Substitutions in a nanobody against a STAS domain-containing protein

The target was a STAS domain-containing protein from Plantactinospora.

Target sequence: MVMTAGPLRVDVVERDRPSVTLRLAGDLAFDTSAQLLRAAERLLAEGYCRLRIDLAALRLCDSSGLSALIEVHHAARDAGGWMRPVGPSRPLLGLFARTGLDRVFLLDGTPVGDRATG

Starting nanobody, numbered sequentially rather than by an antibody scheme: QVQLVESGGGLVQAGGSLRLSCAASGSISNIYAMGWYRQAPGKQRELVATILSAGGTIYADSVKGRFTISRDNAKNTVYLQMNSLKPEDTAVYYCRHDGGSPYDGPAYWGQGTQVTVSS

This is the structural model for those sequences.
Amino acid sequence: MVMTAGPLRVDVVERDRPSVTLRLAGDLAFDTSAQLLRAAERLLAEGYCRLRIDLAALRLCDSSGLSALIEVHHAARDAGGWMRPVGPSRPLLGLFARTGLDRVFLLDGTPVGDRATG
Amino acid sequence: QVQLVESGGGLVQAGGSLRLSCAASGSISNIYAMGWYRQAPGKQRELVATILSAGGTIYADSVKGRFTISRDNAKNTVYLQMNSLKPEDTAVYYCRHDGGSPYDGPAYWGQGTQVTVSS
């Protein structure tokens, strides 16, 4: 039996160009990560290059979910901005630490090319 | 049960290059992340680079722009191309495999391969 993730909701909850906040709720995984990527793509095209990703309501995140967050991070940097996760759960912070993402995502507004250790 | 076999370490002059390989074998369904860590004498083991099964990559600031992690999914092998090596890169380099669920999957380590960069 193949386990599949539950649904993901991606809501724009605050806009102040070039900044925007997305709230994620549910499962960010293989079969839902495209929803985040599409939302981020649209916002970048509209001139929002500073993305706060609110993870407080995220229930699950797998390798595809983390890769999508990394892709959003790179896309925001390429547009001259940044991506910053906010409110990750304690288990998700542990996952960031296991993968080293806590050293990437804890850099408050710093461009990726000048990345300091976390 | 995952086994990791590292290769490619050695002695190199500053400014040189090395390519590390780590082949994973055994029960490797649900590979989540693979990566490289290093431990210099008297220091704690530190992250060098991670590649996620979905392709995302992460680098320590000290190696960004000089090191590249890549993966051959068909061979379950991860590589670390190390360019512009410095004496500060001298360490034992360990491959790490994270499998299963992100929250409760097992993690495995290789035995390590020595990299020595002389001035």

Every structure and every effect on binding described here was predicted by computation, not measured.

The first variant was A54D/D98L. In the starting binder, Ala54 of CDR2 lay against target Ser64 and hydrogen-bonded through its backbone to Ser63, while Asp98 of CDR3 formed a salt bridge with target Arg98. The variant ranked far worse than the start and could not be placed reliably on the target. Leucine cannot pair with a positive charge, and aspartate may have been too bulky or polar beside the serines, so either substitution could have been responsible.

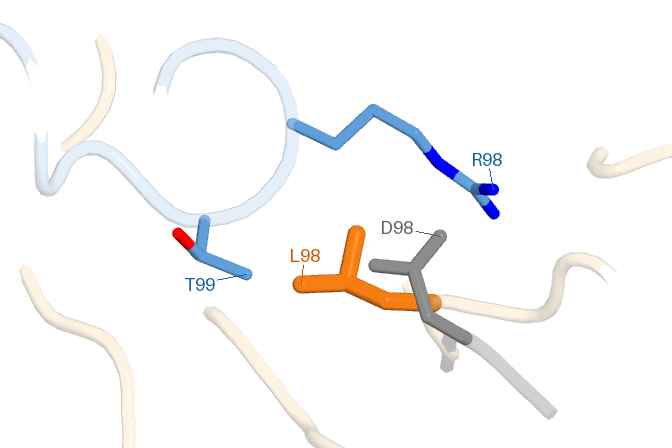
D98L laid onto the starting pose near target Arg98 and Thr99, with the old side chain in gray, the new one in orange and target residues in blue. Here and below, any dashes link polar atoms that lie close in one sampled model; the text follows the consensus of the predictions, so the two can differ.

D98E/Y103W lengthened the acid that paired with target Arg98 and replaced binder Tyr103, which touched target Pro91 and Leu95 and hydrogen-bonded to the Cys61 backbone. The pair was predicted to impair binding relative to the start. No dependable complex emerged. Both substitutions were conservative, which suggested that reach or shape mattered at one or both sites.

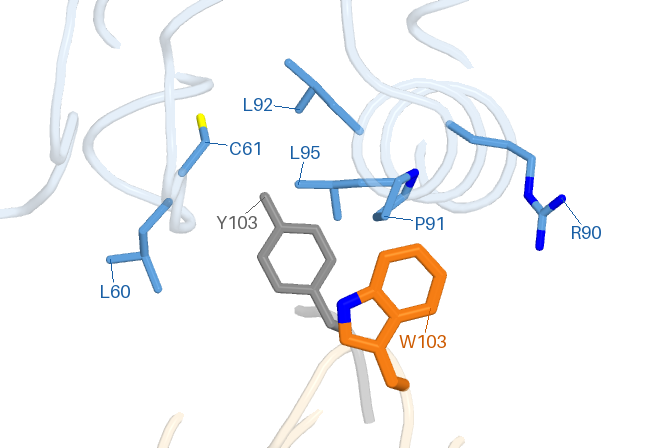
Y103W overlaid on the starting pose, near target Cys61, Pro91 and Leu95.

A54Q/Y103W combined the same tryptophan with a glutamine in place of the alanine beside target Ser63 and Ser64. It ranked far below the starting design, and its position on the target was uncertain. Both larger residues tried at binder position 54 had now accompanied large losses, hinting at limited room, although neither was tested alone.

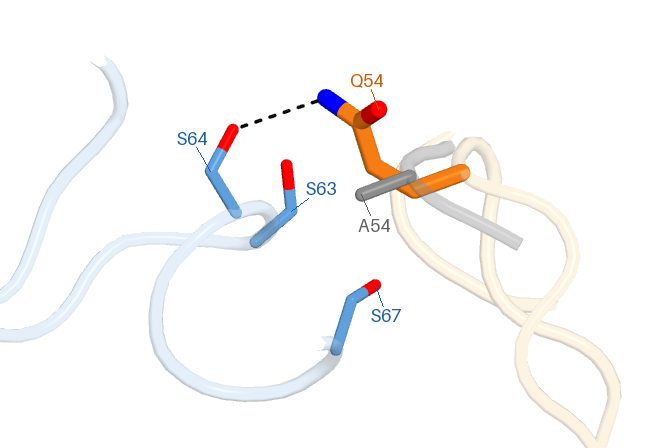
A54Q beside target Ser63, Ser64 and Ser67.

In R96K/P102M, both substitutions fell in CDR3. Binder Arg96 had sat close to the like charge of target Arg98, and Pro102 had made a backbone hydrogen bond to that same residue. The modelled interface improved, and this variant became the current lead. Lys96 hydrogen-bonded to the backbone of target Arg98, while Met102 settled among target Leu60, Cys61, Pro91, Leu92 and Leu95. Binder Tyr32 gained hydrogen bonds to the target backbone at Cys61 and Asp62, as did Tyr103 at Arg59. Flexible methionine plausibly suited this nonpolar patch, and lysine may have eased the repulsion, but their shares could not be separated.

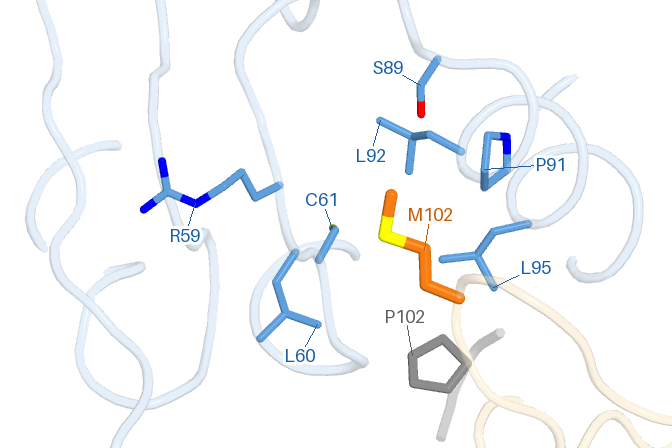
P102M among target Leu60, Cys61, Pro91, Leu92 and Leu95.

D98W, made on the new lead, replaced the aspartate that lay against target Arg98 and paired with its charge. This variant ranked worse. Tryptophan touched target Arg98 and Thr99 but could not form the salt bridge, and binder Tyr32 lost its hydrogen bonds to target Cys61 and Asp62 along with its packing against Asp62. The added surface apparently did not repay those losses.

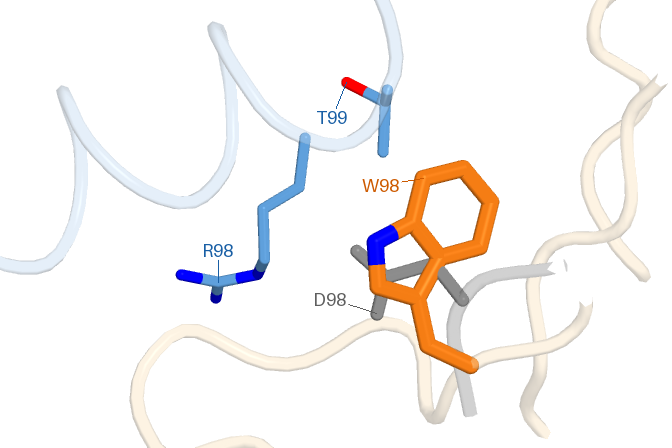
D98W next to target Arg98 and Thr99.

T50Y changed a CDR2 threonine that rested on target Thr99 and hydrogen-bonded to its backbone. Predicted binding was severely impaired, and no trustworthy arrangement of the two proteins was found. Tyrosine also has a hydroxyl, but carries it much farther from the main chain, so it probably both lost the bond and crowded the target.

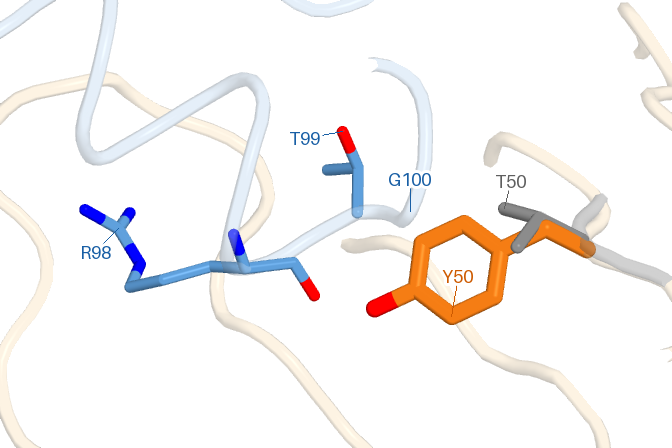
T50Y laid onto the lead's pose, with target Arg98, Thr99 and Gly100.

T57Y/G100Y introduced tyrosines at binder Thr57, whose backbone hydrogen-bonded to target His74, and binder Gly100, which only grazed target Arg98. The modelled interface deteriorated. Tyr57 kept the backbone bond, Tyr100 made only glancing contact with target Leu95 and Arg98, and Met102 reached target Arg59. Binder Tyr32 again lost its bonds to target Cys61 and Asp62 and its packing on Asp62. The rings seemed to add little while disturbing contacts elsewhere.

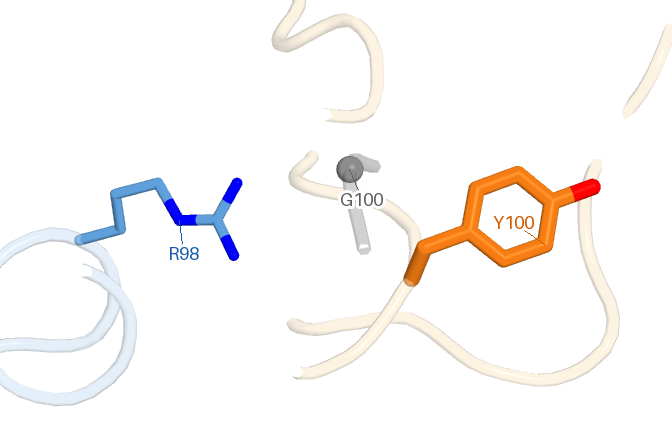
G100Y shown with target Arg98.

T50Y/L52I paired the tyrosine substitution beside target Thr99 with a change at binder Leu52, which nestled against target Leu66, Ser67, Ile70 and Thr99. The result ranked far worse than the current lead and gave no reliable binding geometry. Since T50Y had done the same alone, little could be learned about isoleucine at position 52.

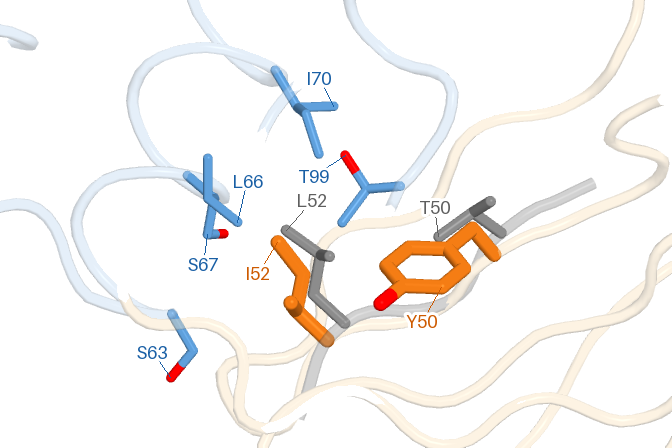
T50Y/L52I with target Leu66, Ser67, Ile70 and Thr99.

S53Q/M102E altered binder Ser53, which hydrogen-bonded to target Ser63 through both side chain and backbone, and the methionine in the nonpolar patch. It was predicted to bind less well than the lead. Gln53 retained only the backbone bond. Glu102 gave up the patch and made a backbone hydrogen bond to target Arg98, while binder Tyr103 lost its bond to target Arg59. Burying a carboxylate among leucines is costly, which may explain the withdrawal, though the missing serine hydroxyl could also have mattered.

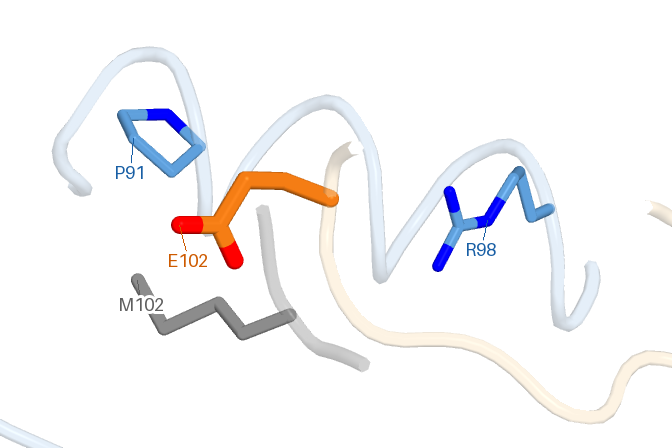
M102E near target Pro91 and Arg98, with the earlier binder laid onto the variant's pose.

M102W placed a larger hydrophobic residue where methionine had touched target Leu60, Cys61, Pro91, Leu92 and Leu95. It ranked below the current lead. Trp102 made a backbone hydrogen bond to target Arg98 and still met Leu60, Cys61 and Leu95, but no longer Pro91 or Leu92. The bonds from binder Tyr32 to target Asp62 and from Tyr103 to target Arg59 also disappeared. A rigid, flat ring probably followed this surface less closely than a flexible chain.

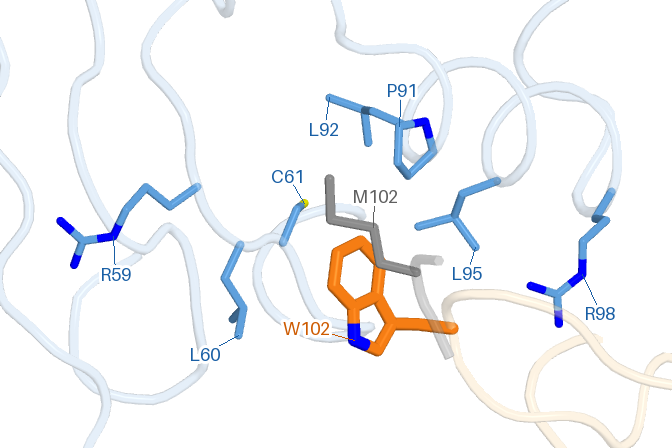
M102W with target Leu60, Cys61, Pro91, Leu92, Leu95 and Arg98.

L52P/D98N removed the leucine lying against target Leu66, Ser67, Ile70 and Thr99 and neutralized the partner of target Arg98. The modelled interface deteriorated sharply, leaving no credible placement. Proline could have distorted CDR2 as well as shrinking its nonpolar surface, and asparagine cannot make a salt bridge. The damage could not be assigned to either alone.

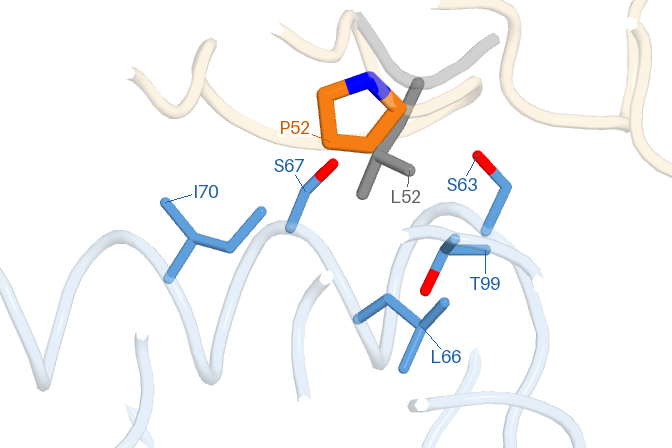
L52P superimposed on the lead's pose, near target Leu66, Ser67, Ile70 and Thr99.

Y32F/G105R took the hydroxyl from Tyr32 of CDR1, which bonded to the target backbone at Cys61 and Asp62, and replaced a glycine that scarcely reached target Arg98. The ranking was essentially unchanged, and the lead was kept. Phe32 lost those hydrogen bonds but stayed against target Asp62, Ser63, Leu66 and Leu95 and added Thr99. Arg105 remained at the margin. The ring may therefore have mattered more than the hydroxyl, so the lost Tyr32 bonds alone might not explain the earlier setbacks.

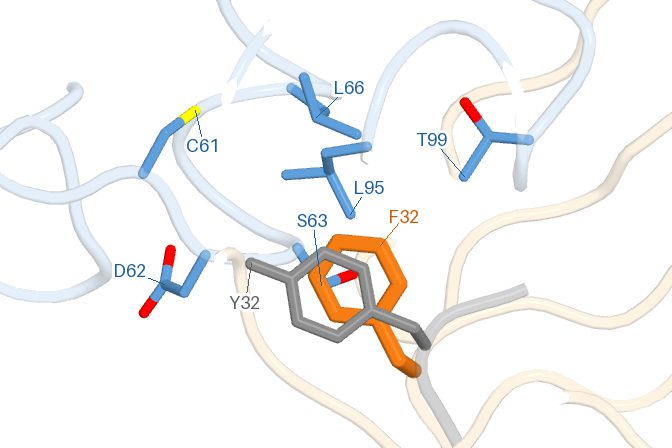
Y32F with target Cys61, Asp62, Ser63, Leu66, Leu95 and Thr99.

L52T/G56Y shortened the leucine that contacted target Leu66 and Ile70 and added a ring at binder Gly56, whose backbone hydrogen-bonded to target Ser67. This variant fell far below the lead, with no well-defined complex. Threonine offers less nonpolar surface, and tyrosine may have blocked the close approach to the helix that glycine allowed.

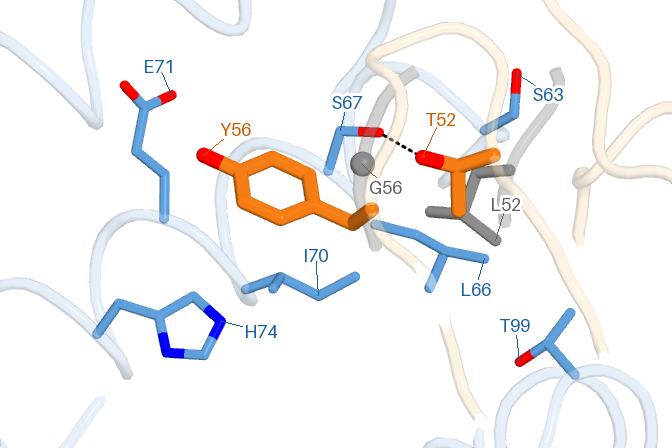
L52T/G56Y near target Leu66, Ser67, Ile70, Glu71 and His74.

T57I/P106W changed the threonine whose backbone bonded to target His74 and a CDR3 proline with no persistent target contact. The pair was predicted to improve binding and was carried forward as the current lead. Ile57 kept the backbone bond, and Trp106 likewise found no lasting partner. Binder Tyr32 gained a backbone hydrogen bond to target Ser63, while Asp98 lost its salt bridge to target Arg98. These contacts did not explain the gain, though an effect on loop shape was possible.

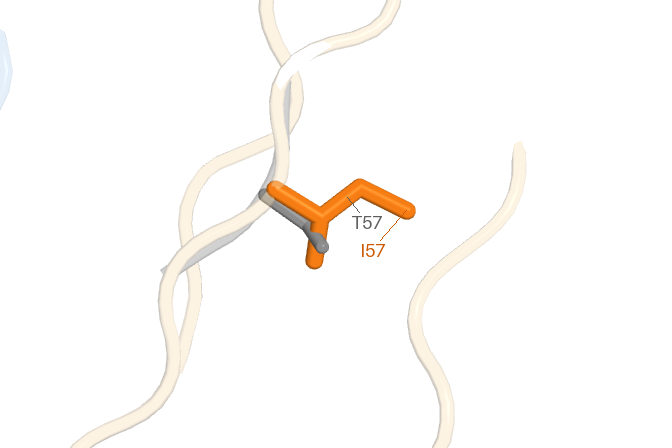
T57I, with no target residue near enough to be drawn.

I58A trimmed a CDR2 isoleucine that lay against target Ile70, Leu101 and Val104. It ranked better and became the current lead. Ala58 touched only Val104 of that group, but binder Ala33 now rested on target Thr99. The smaller side chain may have let the neighbouring binder surface sit closer, outweighing the hydrophobic contact it gave up.

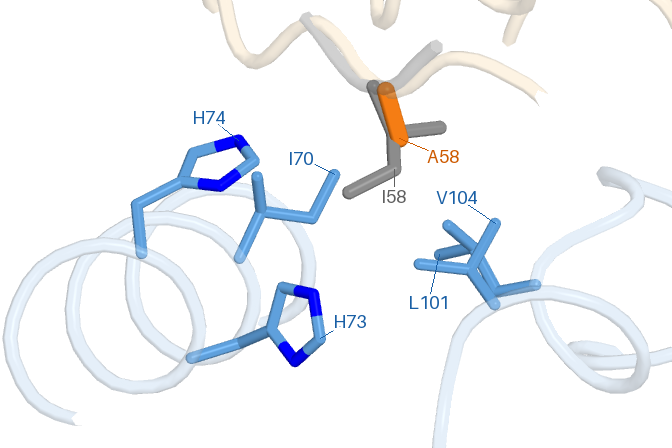
I58A with target Ile70, His73, His74, Leu101 and Val104.

K96E reversed the charge of the lysine that hydrogen-bonded to the backbone of target Arg98. It was predicted to impair binding greatly, and the binder had no convincing position on the target. Although an acid might seem a natural partner for arginine, the lysine's bond had been to the main chain. Glutamate cannot donate a hydrogen bond to a backbone carbonyl, and it may also have repelled the binder's own Asp98.

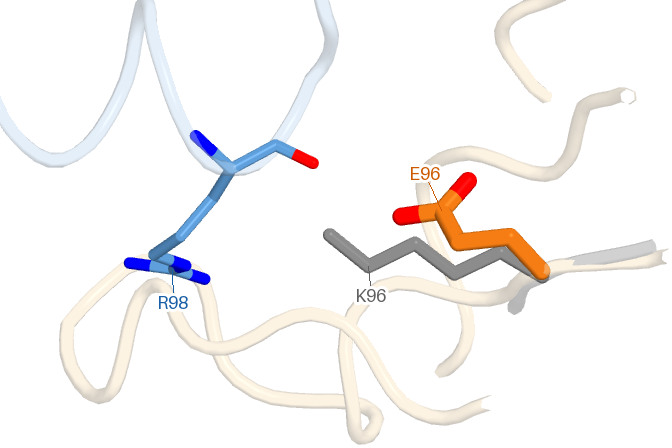
K96E laid onto the lead's pose beside target Arg98.

The best design overall carried T57I/I58A/R96K/P102M/P106W. It ranked far better than the start, and its interface was predicted with confidence. In its model, the salt bridge between binder Asp98 and target Arg98 was present again.

Final sequence: QVQLVESGGGLVQAGGSLRLSCAASGSISNIYAMGWYRQAPGKQRELVATILSAGGIAYADSVKGRFTISRDNAKNTVYLQMNSLKPEDTAVYYCKHDGGSMYDGWAYWGQGTQVTVSS

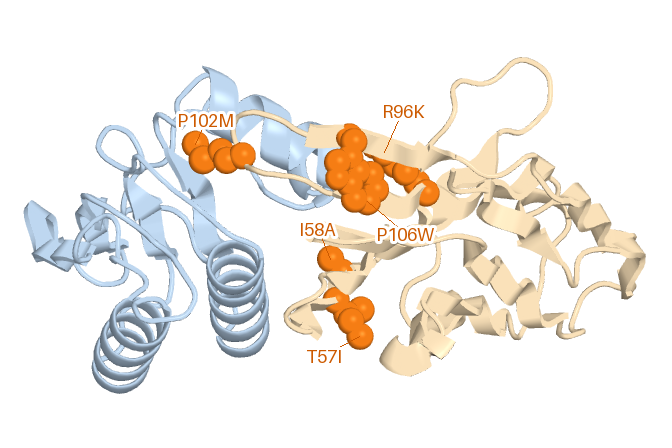
The whole final complex, with the target in pale blue, the binder in pale orange and the side chains that differ from the start as orange spheres.

Against this target, the predictions favored a flexible hydrophobic side chain at binder position 102, where methionine covered target Leu60, Cys61, Pro91, Leu92 and Leu95 more fully than tryptophan or glutamate. Around target Arg98, they favored lysine at binder position 96 to bond to the backbone and aspartate at 98 to meet the side chain. An aromatic ring at position 32 spanned target Asp62, Ser63, Leu66 and Leu95, and its hydroxyl appeared dispensable.

In CDR2, the predictions favored Leu52 against target Leu66 and Ile70, surrounded by small residues: Thr50 at the backbone of target Thr99, Ser53 and Ala54 at Ser63, Gly56 at Ser67, and Ala58 at Val104. Of these, only positions 50 and 58 were tested singly. Binder Ile57 and Trp106 were favored as a pair, for unclear reasons. The clearest things to avoid were large aromatic residues at binder positions 50, 98 and 102 and a negative charge at 96, with weaker evidence against enlarging positions 53, 54 and 56 or replacing Leu52 or Tyr103.